Designing a minibinder against ribonuclease VapC

This site on ribonuclease VapC from Lentisphaeria posed a problem of mixed chemistry. Hydrophobic side chains lay among charged ones, mostly acidic, so a binder had to cover the greasy surface while compensating the charges it shielded from water. All structures and binding outcomes here were computed, and none was measured.

Target sequence: MVTNGFLVDTDIIIRHLRGRQGSEIATKLITENLDEIKISVITVSELYAGVKGIAEETQLNKFLDVFEELPVDLEIAAKAGYFKNKWYSSHGSGLADCLIAATADHHKLTLVTGNFKHFPMLEDKLKVDE

Starting binder, 87 residues: MSEEAERVLELLIEAAEKYESPKEIREEVARILEENEEVRKVLKDPKSKDDLIEAVKERIKEARDRGDMDKIYMLGNILRQLKKQRR

This is the structural model for those sequences.
């Protein structure tokens, strides 16, 4: 199995930043692997959509500046569309999840997520338990 | 670690500590990596560059042991920029 690092999903980052149950595991994974983590621009969008106020935005800016953000190009967008066409009815894989999956697949990254059932299209993934 | 790598590490940390804004930190560190002749020498030598990267990782481990998240993010920013540098 070949991997070029980790793509960390939105739910893991939220657990790290907001200190809910399971935050210790997410924080440990993130801080031990800082130089191997990449983040989808889709995840960036989801994180900013949830920001409330200047203080939260400041903390998010500090966090995101550590990591490389991976864009969606035409190849990734097309792959995401294919994933959604194949998996939406059976697994509820929405377009955002499909774009994240396509990014991970395109760059040969291991997806780190708390919810494996949203990513049936990927074999190379690591579950963060609650 | 060589004396040059240690001096570069301290210079980068001091620069990053002058600012609170991630954008300002990134810009200042990037400026030093591009303009400082001693820093450029360290980055051109693969062994010295590897020594510098490992020194940053050790500082991250120390910050992690203390739970100093702001320091972890600042050092992580430096690490990201070092790994992006071309020789």
């Amino acid at each position: 199995m070949v991997t070029n690092g980790f793509l960390v999903d939105t739910d893991i980052i939220i657990r790290h930043l907001r200190g809910r149950q399971g935050s210790e595991i997410a924080t440990k994974l993130i801080t031990e692997n800082l130089d191997e983590i990449k983040i989808s621009v889709i995840t960036v969008s989801e994180l900013y959509a949830g920001v409330k106020g200047i203080a939260e935005e400041t903390q998010l800016n500090k966090f995101l500046d550590v990591f490389e953000e991976l864009p969606v190009d035409l190849e990734i967008a097309a792959k995401a569309g294919y994933f959604k066409n194949k998996w939406y009815s059976s697994h509820g894989s929405g377009l955002a999840d499909c774009l994240i999956a396509a990014t991970a697949d395109h760059h040969k990254l291991t997806l780190v997520t708390g919810n494996f059932k949203h990513f049936p299209m990927l074999e190379d993934k690591l579950k963060v338990d609650e | 670690m060589s004396e040059e790598a240690e001096r570069v590490l301290e210079l980068l940390i001091e620069a990053a500590e002058k600012y609170e804004s991630p954008k300002e930190i990134r810009e200042e560190v990037a400026r030093i990596l591009e303009e400082n002749e001693e820093v450029r020498k360290v980055l051109k030598d693969p062994k010295s560059k590897d020594d510098l990267i490992e020194a940053v990782k050790e500082r991250i481990k120390e910050a992690r042991d203390r739970g100093d998240m702001d320091k972890i993010y600042m050092l992580g920013n430096i690490l990201r920029q070092l790994k992006k540098q071309r020789r």

In the starting model, binder helix 5 reached from target H16 across K62, F63, D65 and V66 to D35. Helix 4 lay against target T31, E32, L34 and D35, while helix 2 met target K62 and D65. Each mutant was built on the running best, initially this design.

1. On a first look, K57->D/R64->A/L79->D seemed to hurt predicted binding severely. Binder K57 had formed a salt bridge with target D35, L79 had packed against the same aspartate, and R64 had rested on target T31 and E32. The mutant could not be placed reliably. Two new carboxylates near D35 probably introduced repulsion, although shortening R64 may also have mattered.

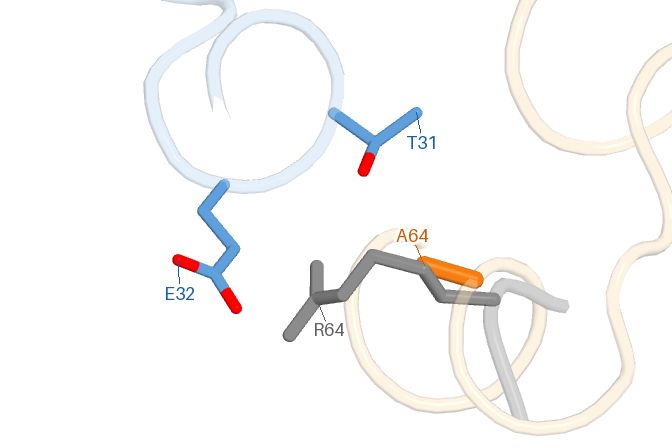
R64->A beside target T31 and E32, with the old side chain gray, the new one orange and target residues blue. Only one of the repeated predictions is pictured each time, with dashes for its possible hydrogen bonds; the description keeps to bonds found in a majority of the models.

2. K57->R/R64->K/N77->D was flagged for a large predicted affinity loss. The first two changes preserved positive charge near target D35 and E32, yet no dependable pose emerged. The third put an acid where binder N77 had hydrogen-bonded to target D65. Repulsion there was plausible, but lysine and arginine also differ in reach and hydrogen-bonding geometry.

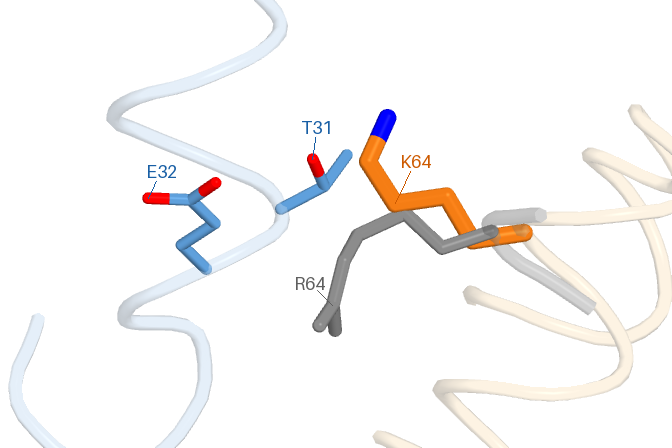
R64->K near target T31 and E32, laid onto the earlier design's pose.

3. The computed verdict on R26->Y/Y73->M was strongly detrimental. Binder R26 had paired with target D65, while Y73 had hydrogen-bonded to target H16 and packed against K62, F63 and V66. The mutant's position was uncertain. It gave up both a charge and a hydroxyl-bearing ring, and either loss could have been responsible.

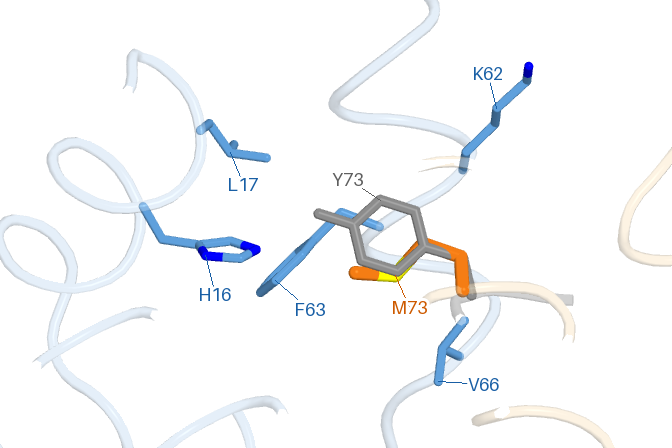
Y73->M among target H16, L17, K62, F63 and V66.

4. With R64->E/M69->F/I72->Y, predicted affinity fell far below the running best. All three original side chains had touched target T31, with R64 also reaching E32 and M69 reaching H16. No trustworthy complex was found. An acid facing target E32, or crowding from two added rings, might have explained this.

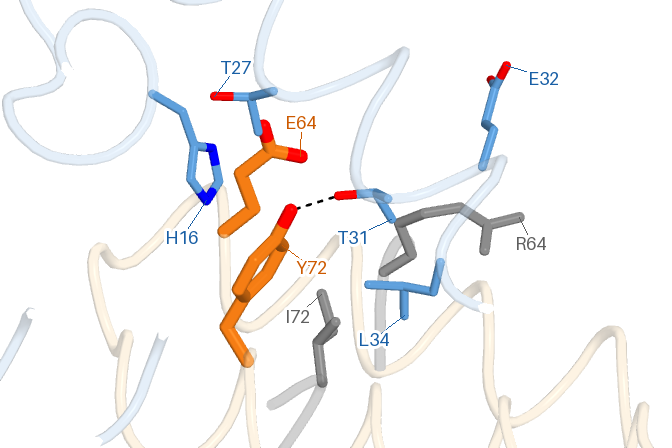
I72->Y and R64->E near target T27, T31, E32 and L34.

5. The R26->Y/Y73->R/L79->K mutant was expected to bind far less tightly than the running best. Its placement was unresolved, so no new contacts could be assigned. Arginine may have suited target F63 and V66 poorly, particularly beside positive K62. Binder K79 might have paired with target D35, but any benefit did not offset the rest, which included removing the R26 salt bridge.

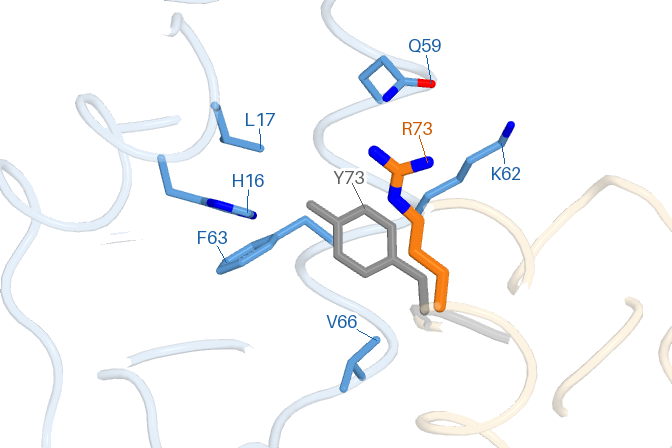
Y73->R near target H16, K62, F63 and V66, laid onto the earlier design's pose.

6. E20->D/I72->V/Y73->L appeared to damage modelled binding badly. Binder E20, in a loop, had only grazed target K62, and I72 had packed on target T31. The mutant lacked a credible pose. Leucine kept position 73 hydrophobic but offered neither a flat ring nor a hydrogen bond to target H16, making it the likeliest suspect.

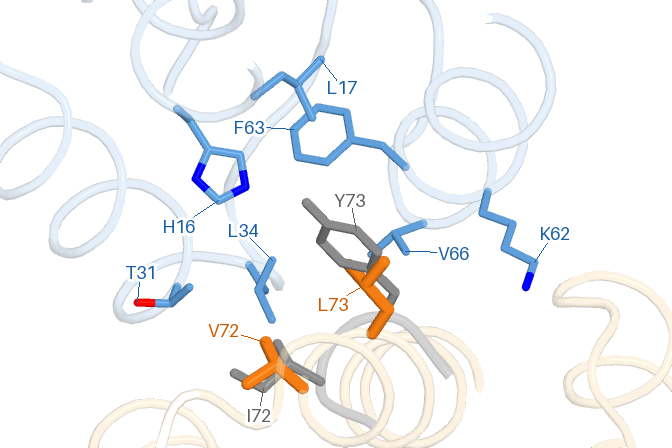
Y73->L and I72->V near target H16, T31, K62, F63 and V66.

7. L79->W/R80->N raised a flag for a clear predicted loss of affinity. Binder R80 had hydrogen-bonded to the backbone of target D65 and F67, packed on F67 and formed a salt bridge with E69. Asparagine, apparently too short, merely brushed target D65 and V66. W79 still packed on target D35, but binder K57 and K83 lost their salt bridges to it, and R64 stopped packing on target E32. Both changes may have contributed.

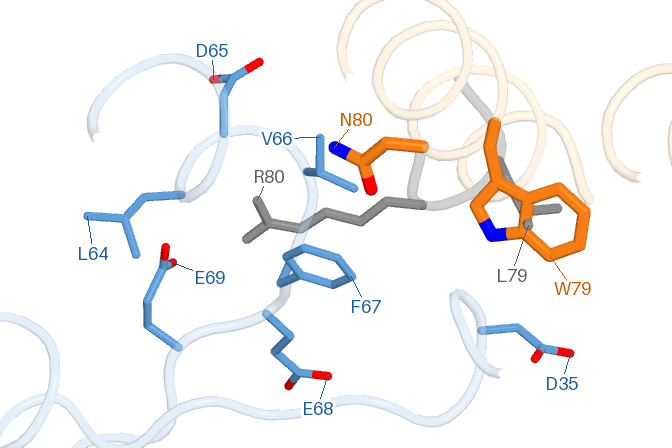
R80->N and L79->W with target D35, D65, V66, F67 and E69.

8. Modelling judged R64->S/Y73->M/N77->Y highly detrimental. The mutant shortened the side chain lying over target T31 and E32, removed the ring against target F63 and V66, and replaced the amide bonded to target D65. No reliable arrangement remained. A tyrosine one helical turn along evidently could not make up for these losses.

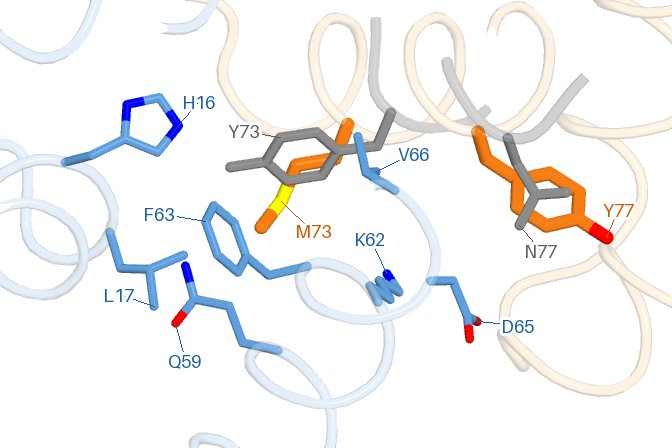
Y73->M and N77->Y near target H16, K62, F63, D65 and V66.

9. For M69->Y/N77->R, predicted affinity roughly matched the running best, and neither change was kept. Binder Y69 retained packing on target H16 and traded T31 for T27. R77 replaced a hydrogen bond to target D65 with a salt bridge, packed on D65 and V66, and bonded to the K62 backbone. These richer contacts did not explain the flat result, though the cost of burying a charge may have offset them.

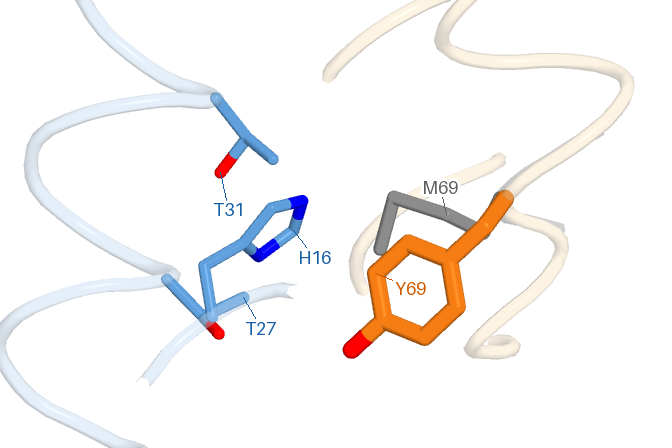
M69->Y beside target H16, T27 and T31.

10. K57->L/L79->K was predicted to bind much less tightly than the running best. The pair swapped a charge and a hydrophobic group around target D35, which binder K57 had bridged and L79 had packed against. The model could not settle on a pose. Location therefore seemed to matter even when overall composition stayed the same.

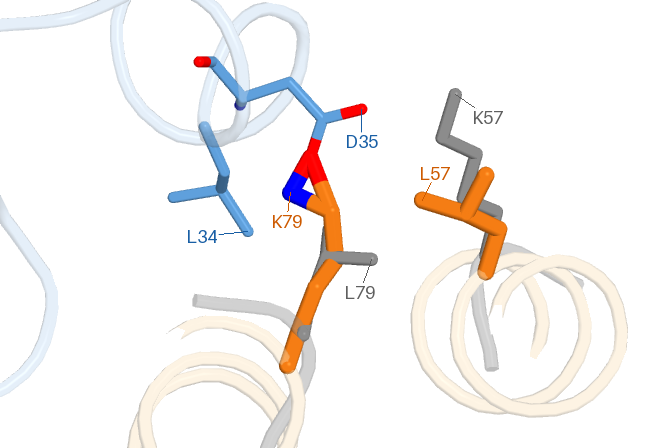
L79->K and K57->L beside target L34 and D35.

11. P22->F/L79->E looked very harmful to predicted binding. Binder P22 had fitted against target K62 and D65, where a phenyl ring may have been too bulky. Glutamate at 79 brought another acid toward target D35. With no convincing complex to inspect, crowding and repulsion could not be separated.

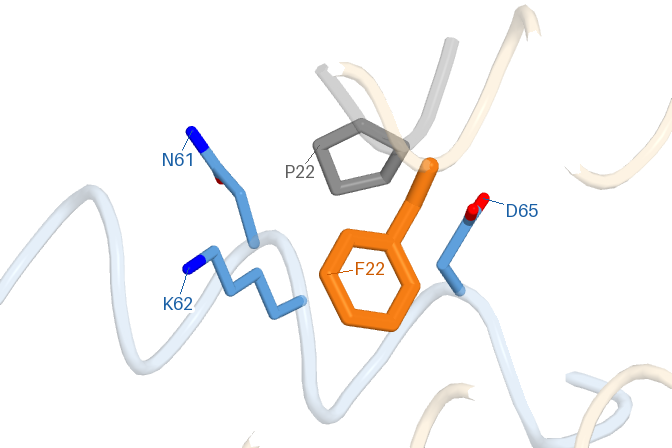
P22->F near target N61, K62 and D65.

12. The prediction for D70->H/I72->K warned of a steep affinity loss. Binder D70 had formed a salt bridge with target K62, which histidine could not readily reproduce. Lysine put a charge where I72 had packed on target T31. Either change might have caused the loss of a well-defined pose.

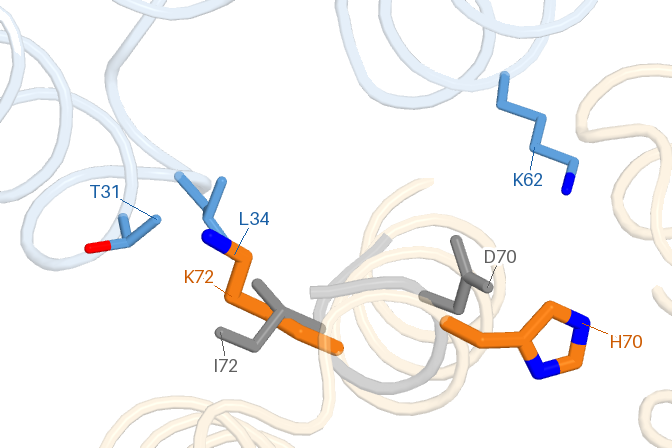
I72->K and D70->H near target T31, L34 and K62, laid onto the earlier design's pose.

13. M69->Q/I72->V/L79->Q came out as plainly detrimental in the calculation. Binder V72 and Q79 kept their packing on target T31 and D35 respectively, but Q69 left T31 and scarcely reached H16. Binder K83 gained a hydrogen bond to the target D35 backbone. Against that, the K57 salt bridge, the N77 hydrogen bond and R64's packing on target E32 disappeared. The two polar replacements may have loosened the fit.

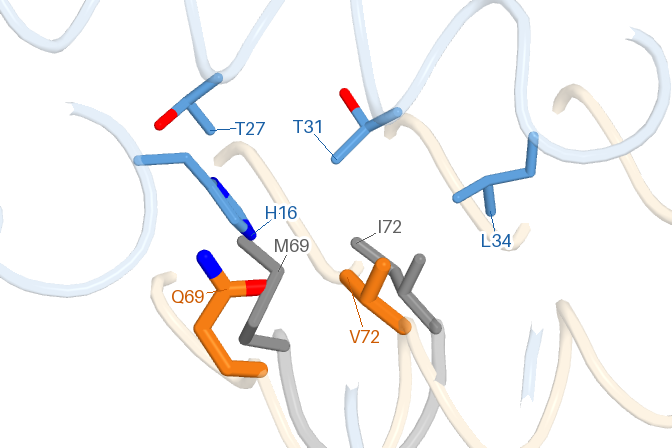
M69->Q and I72->V near target H16, T27, T31 and L34.

14. With I60->V/I72->V, computed affinity rose clearly, and this mutant became the running best. Binder V60 kept its packing on target L34 and added T31, while V72 only skimmed both. R64 shifted its packing from target E32 to T27, M69 eased away from target H16, and N77 lost its bond to target D65. Removing two methyl groups may have let the helices seat better, although the contacts alone did not account for the gain.

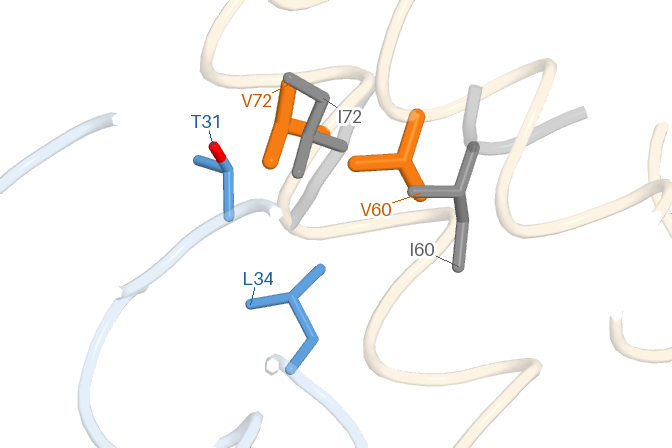
I60->V and I72->V beside target T31 and L34.

15. R64->Q/Y73->L was expected to bind far more weakly than the running best. By now, binder R64 packed on target T27 and T31, hydrogen-bonded to T31 and formed a salt bridge with E32. Neutral glutamine could not supply that bridge, and leucine again removed the ring and hydroxyl facing target F63 and H16. As with the earlier replacements of Y73, no secure pose was obtained.

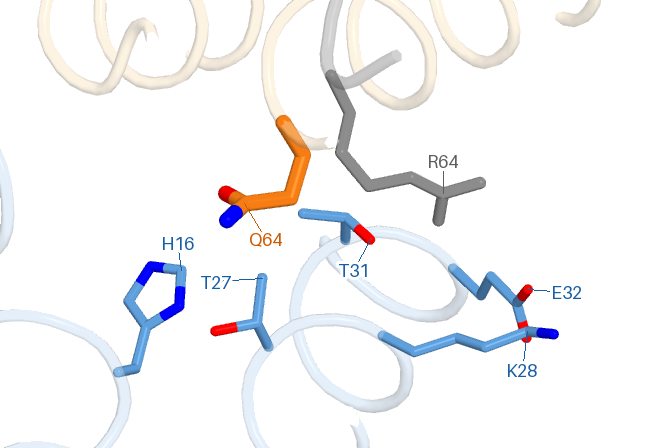
R64->Q near target T27, K28, T31 and E32.

16. I53->P/R64->E/M69->Q seemed to weaken predicted binding sharply. Binder E64 still packed on target T27 and T31 but lost arginine's hydrogen bond and salt bridge, suggesting that packing alone was insufficient. Q69 retained only a faint touch on target H16. Proline lost I53's marginal contact with target D35 and may have strained helix 4. Elsewhere, binder N77 gained packing on target V66, while R26 lost its bridge to D65.

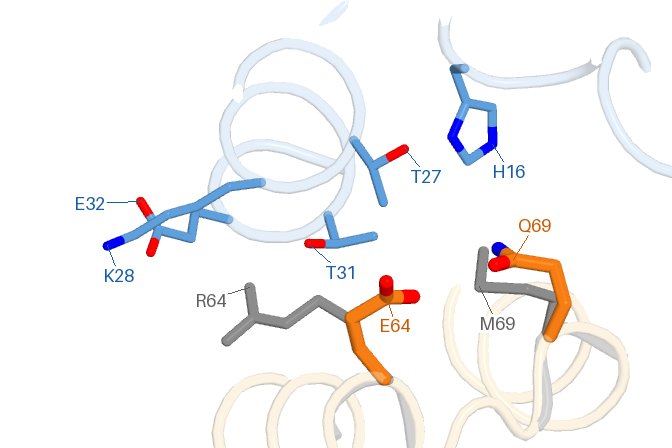
R64->E and M69->Q near target H16, T27, T31 and E32.

17. K61->L/M69->F was marked as a clear predicted affinity gain, and both changes entered the running best. Binder K61 had made no lasting target contact, whereas leucine packed on target T31 and E32. F69 turned methionine's glancing contacts into packing on target H16 and T27. Both probably improved surface coverage. The same phenylalanine had appeared in mutant 4, whose poor showing may therefore have reflected its companion changes.

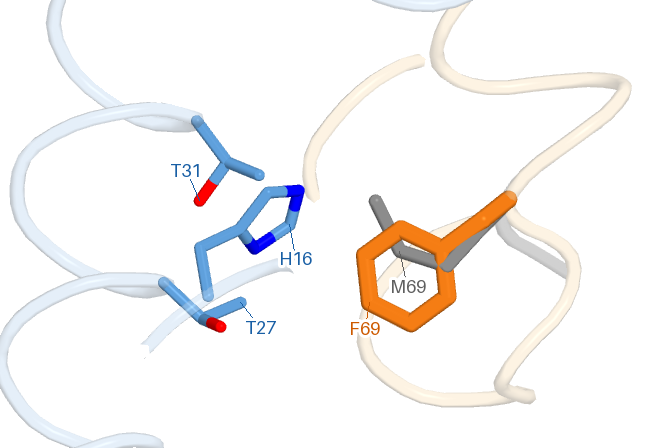
M69->F beside target H16, T27 and T31.

18. The computed verdict on P22->G/L79->V/K83->R was clearly beneficial, and all three changes were carried forward. Proline lacks a backbone NH, so glycine supplied a new donor, which hydrogen-bonded to target D65. Binder V79 packed on target D35, where L79 had by then only grazed L34. R83 kept lysine's packing and salt bridge with D35. Binder R80 regained its bond to the target F67 backbone, while R26 lost its salt bridge to D65. No single change could be credited.

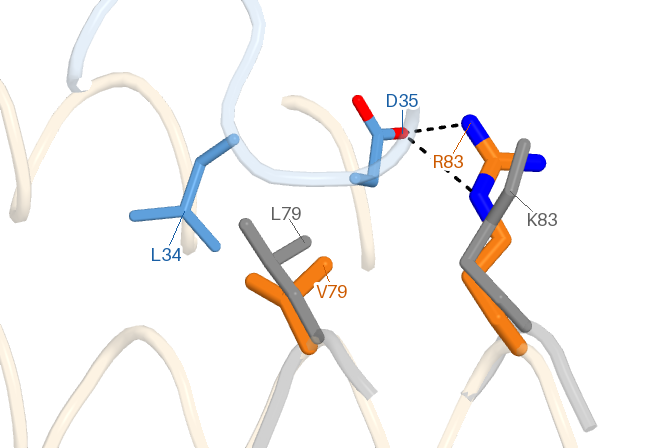
K83->R and L79->V beside target L34 and D35.

Mutant 18 was the overall best, with a confidently modelled interface and far better predicted binding than the start. It carried P22->G/I60->V/K61->L/M69->F/I72->V/L79->V/K83->R.

Final binder: MSEEAERVLELLIEAAEKYESGKEIREEVARILEENEEVRKVLKDPKSKDDLIEAVKERVLEARDRGDFDKVYMLGNIVRQLRKQRR

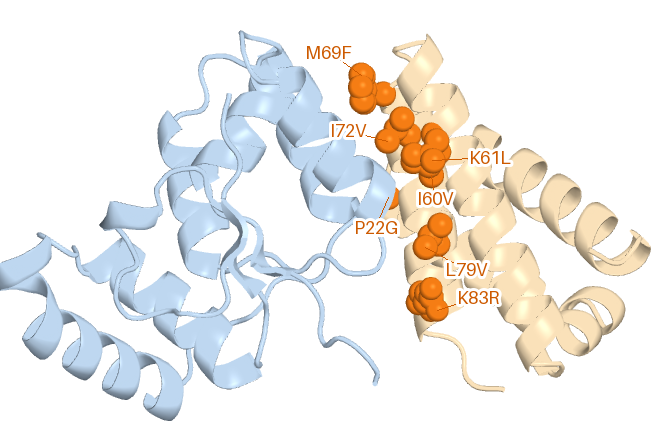
The final complex, with the target pale blue, the binder pale orange and side chains that differ from the start as orange spheres.

The predictions favored a tyrosine at binder position 73, packed on target K62, F63 and V66 and bonded to H16, and an arginine at 64, spanning target T27, T31 and E32. Every mutant replacing either fared far worse, though always alongside other changes. Around target T31 and L34, they favored compact valines at binder positions 60 and 72 and a leucine at 61, with a phenylalanine at 69 covering target H16 and T27.

The preferred polar arrangement put positive residues at binder positions 57 and 83 against target D35, with a small nonpolar residue at 79. Binder D70 paired with target K62, R80 bonded to the backbone of target D65 and F67, and G22 and R26 donated hydrogen bonds to D65. Binder N77 ended up packing on target V66.

The predictions argued against new acids facing target E32, D35 or D65, either charge at binder position 79, large or charged residues at 72, glutamine at 69, and shortening R80. Because every change was tested in combination, these preferences remained inferences about individual positions.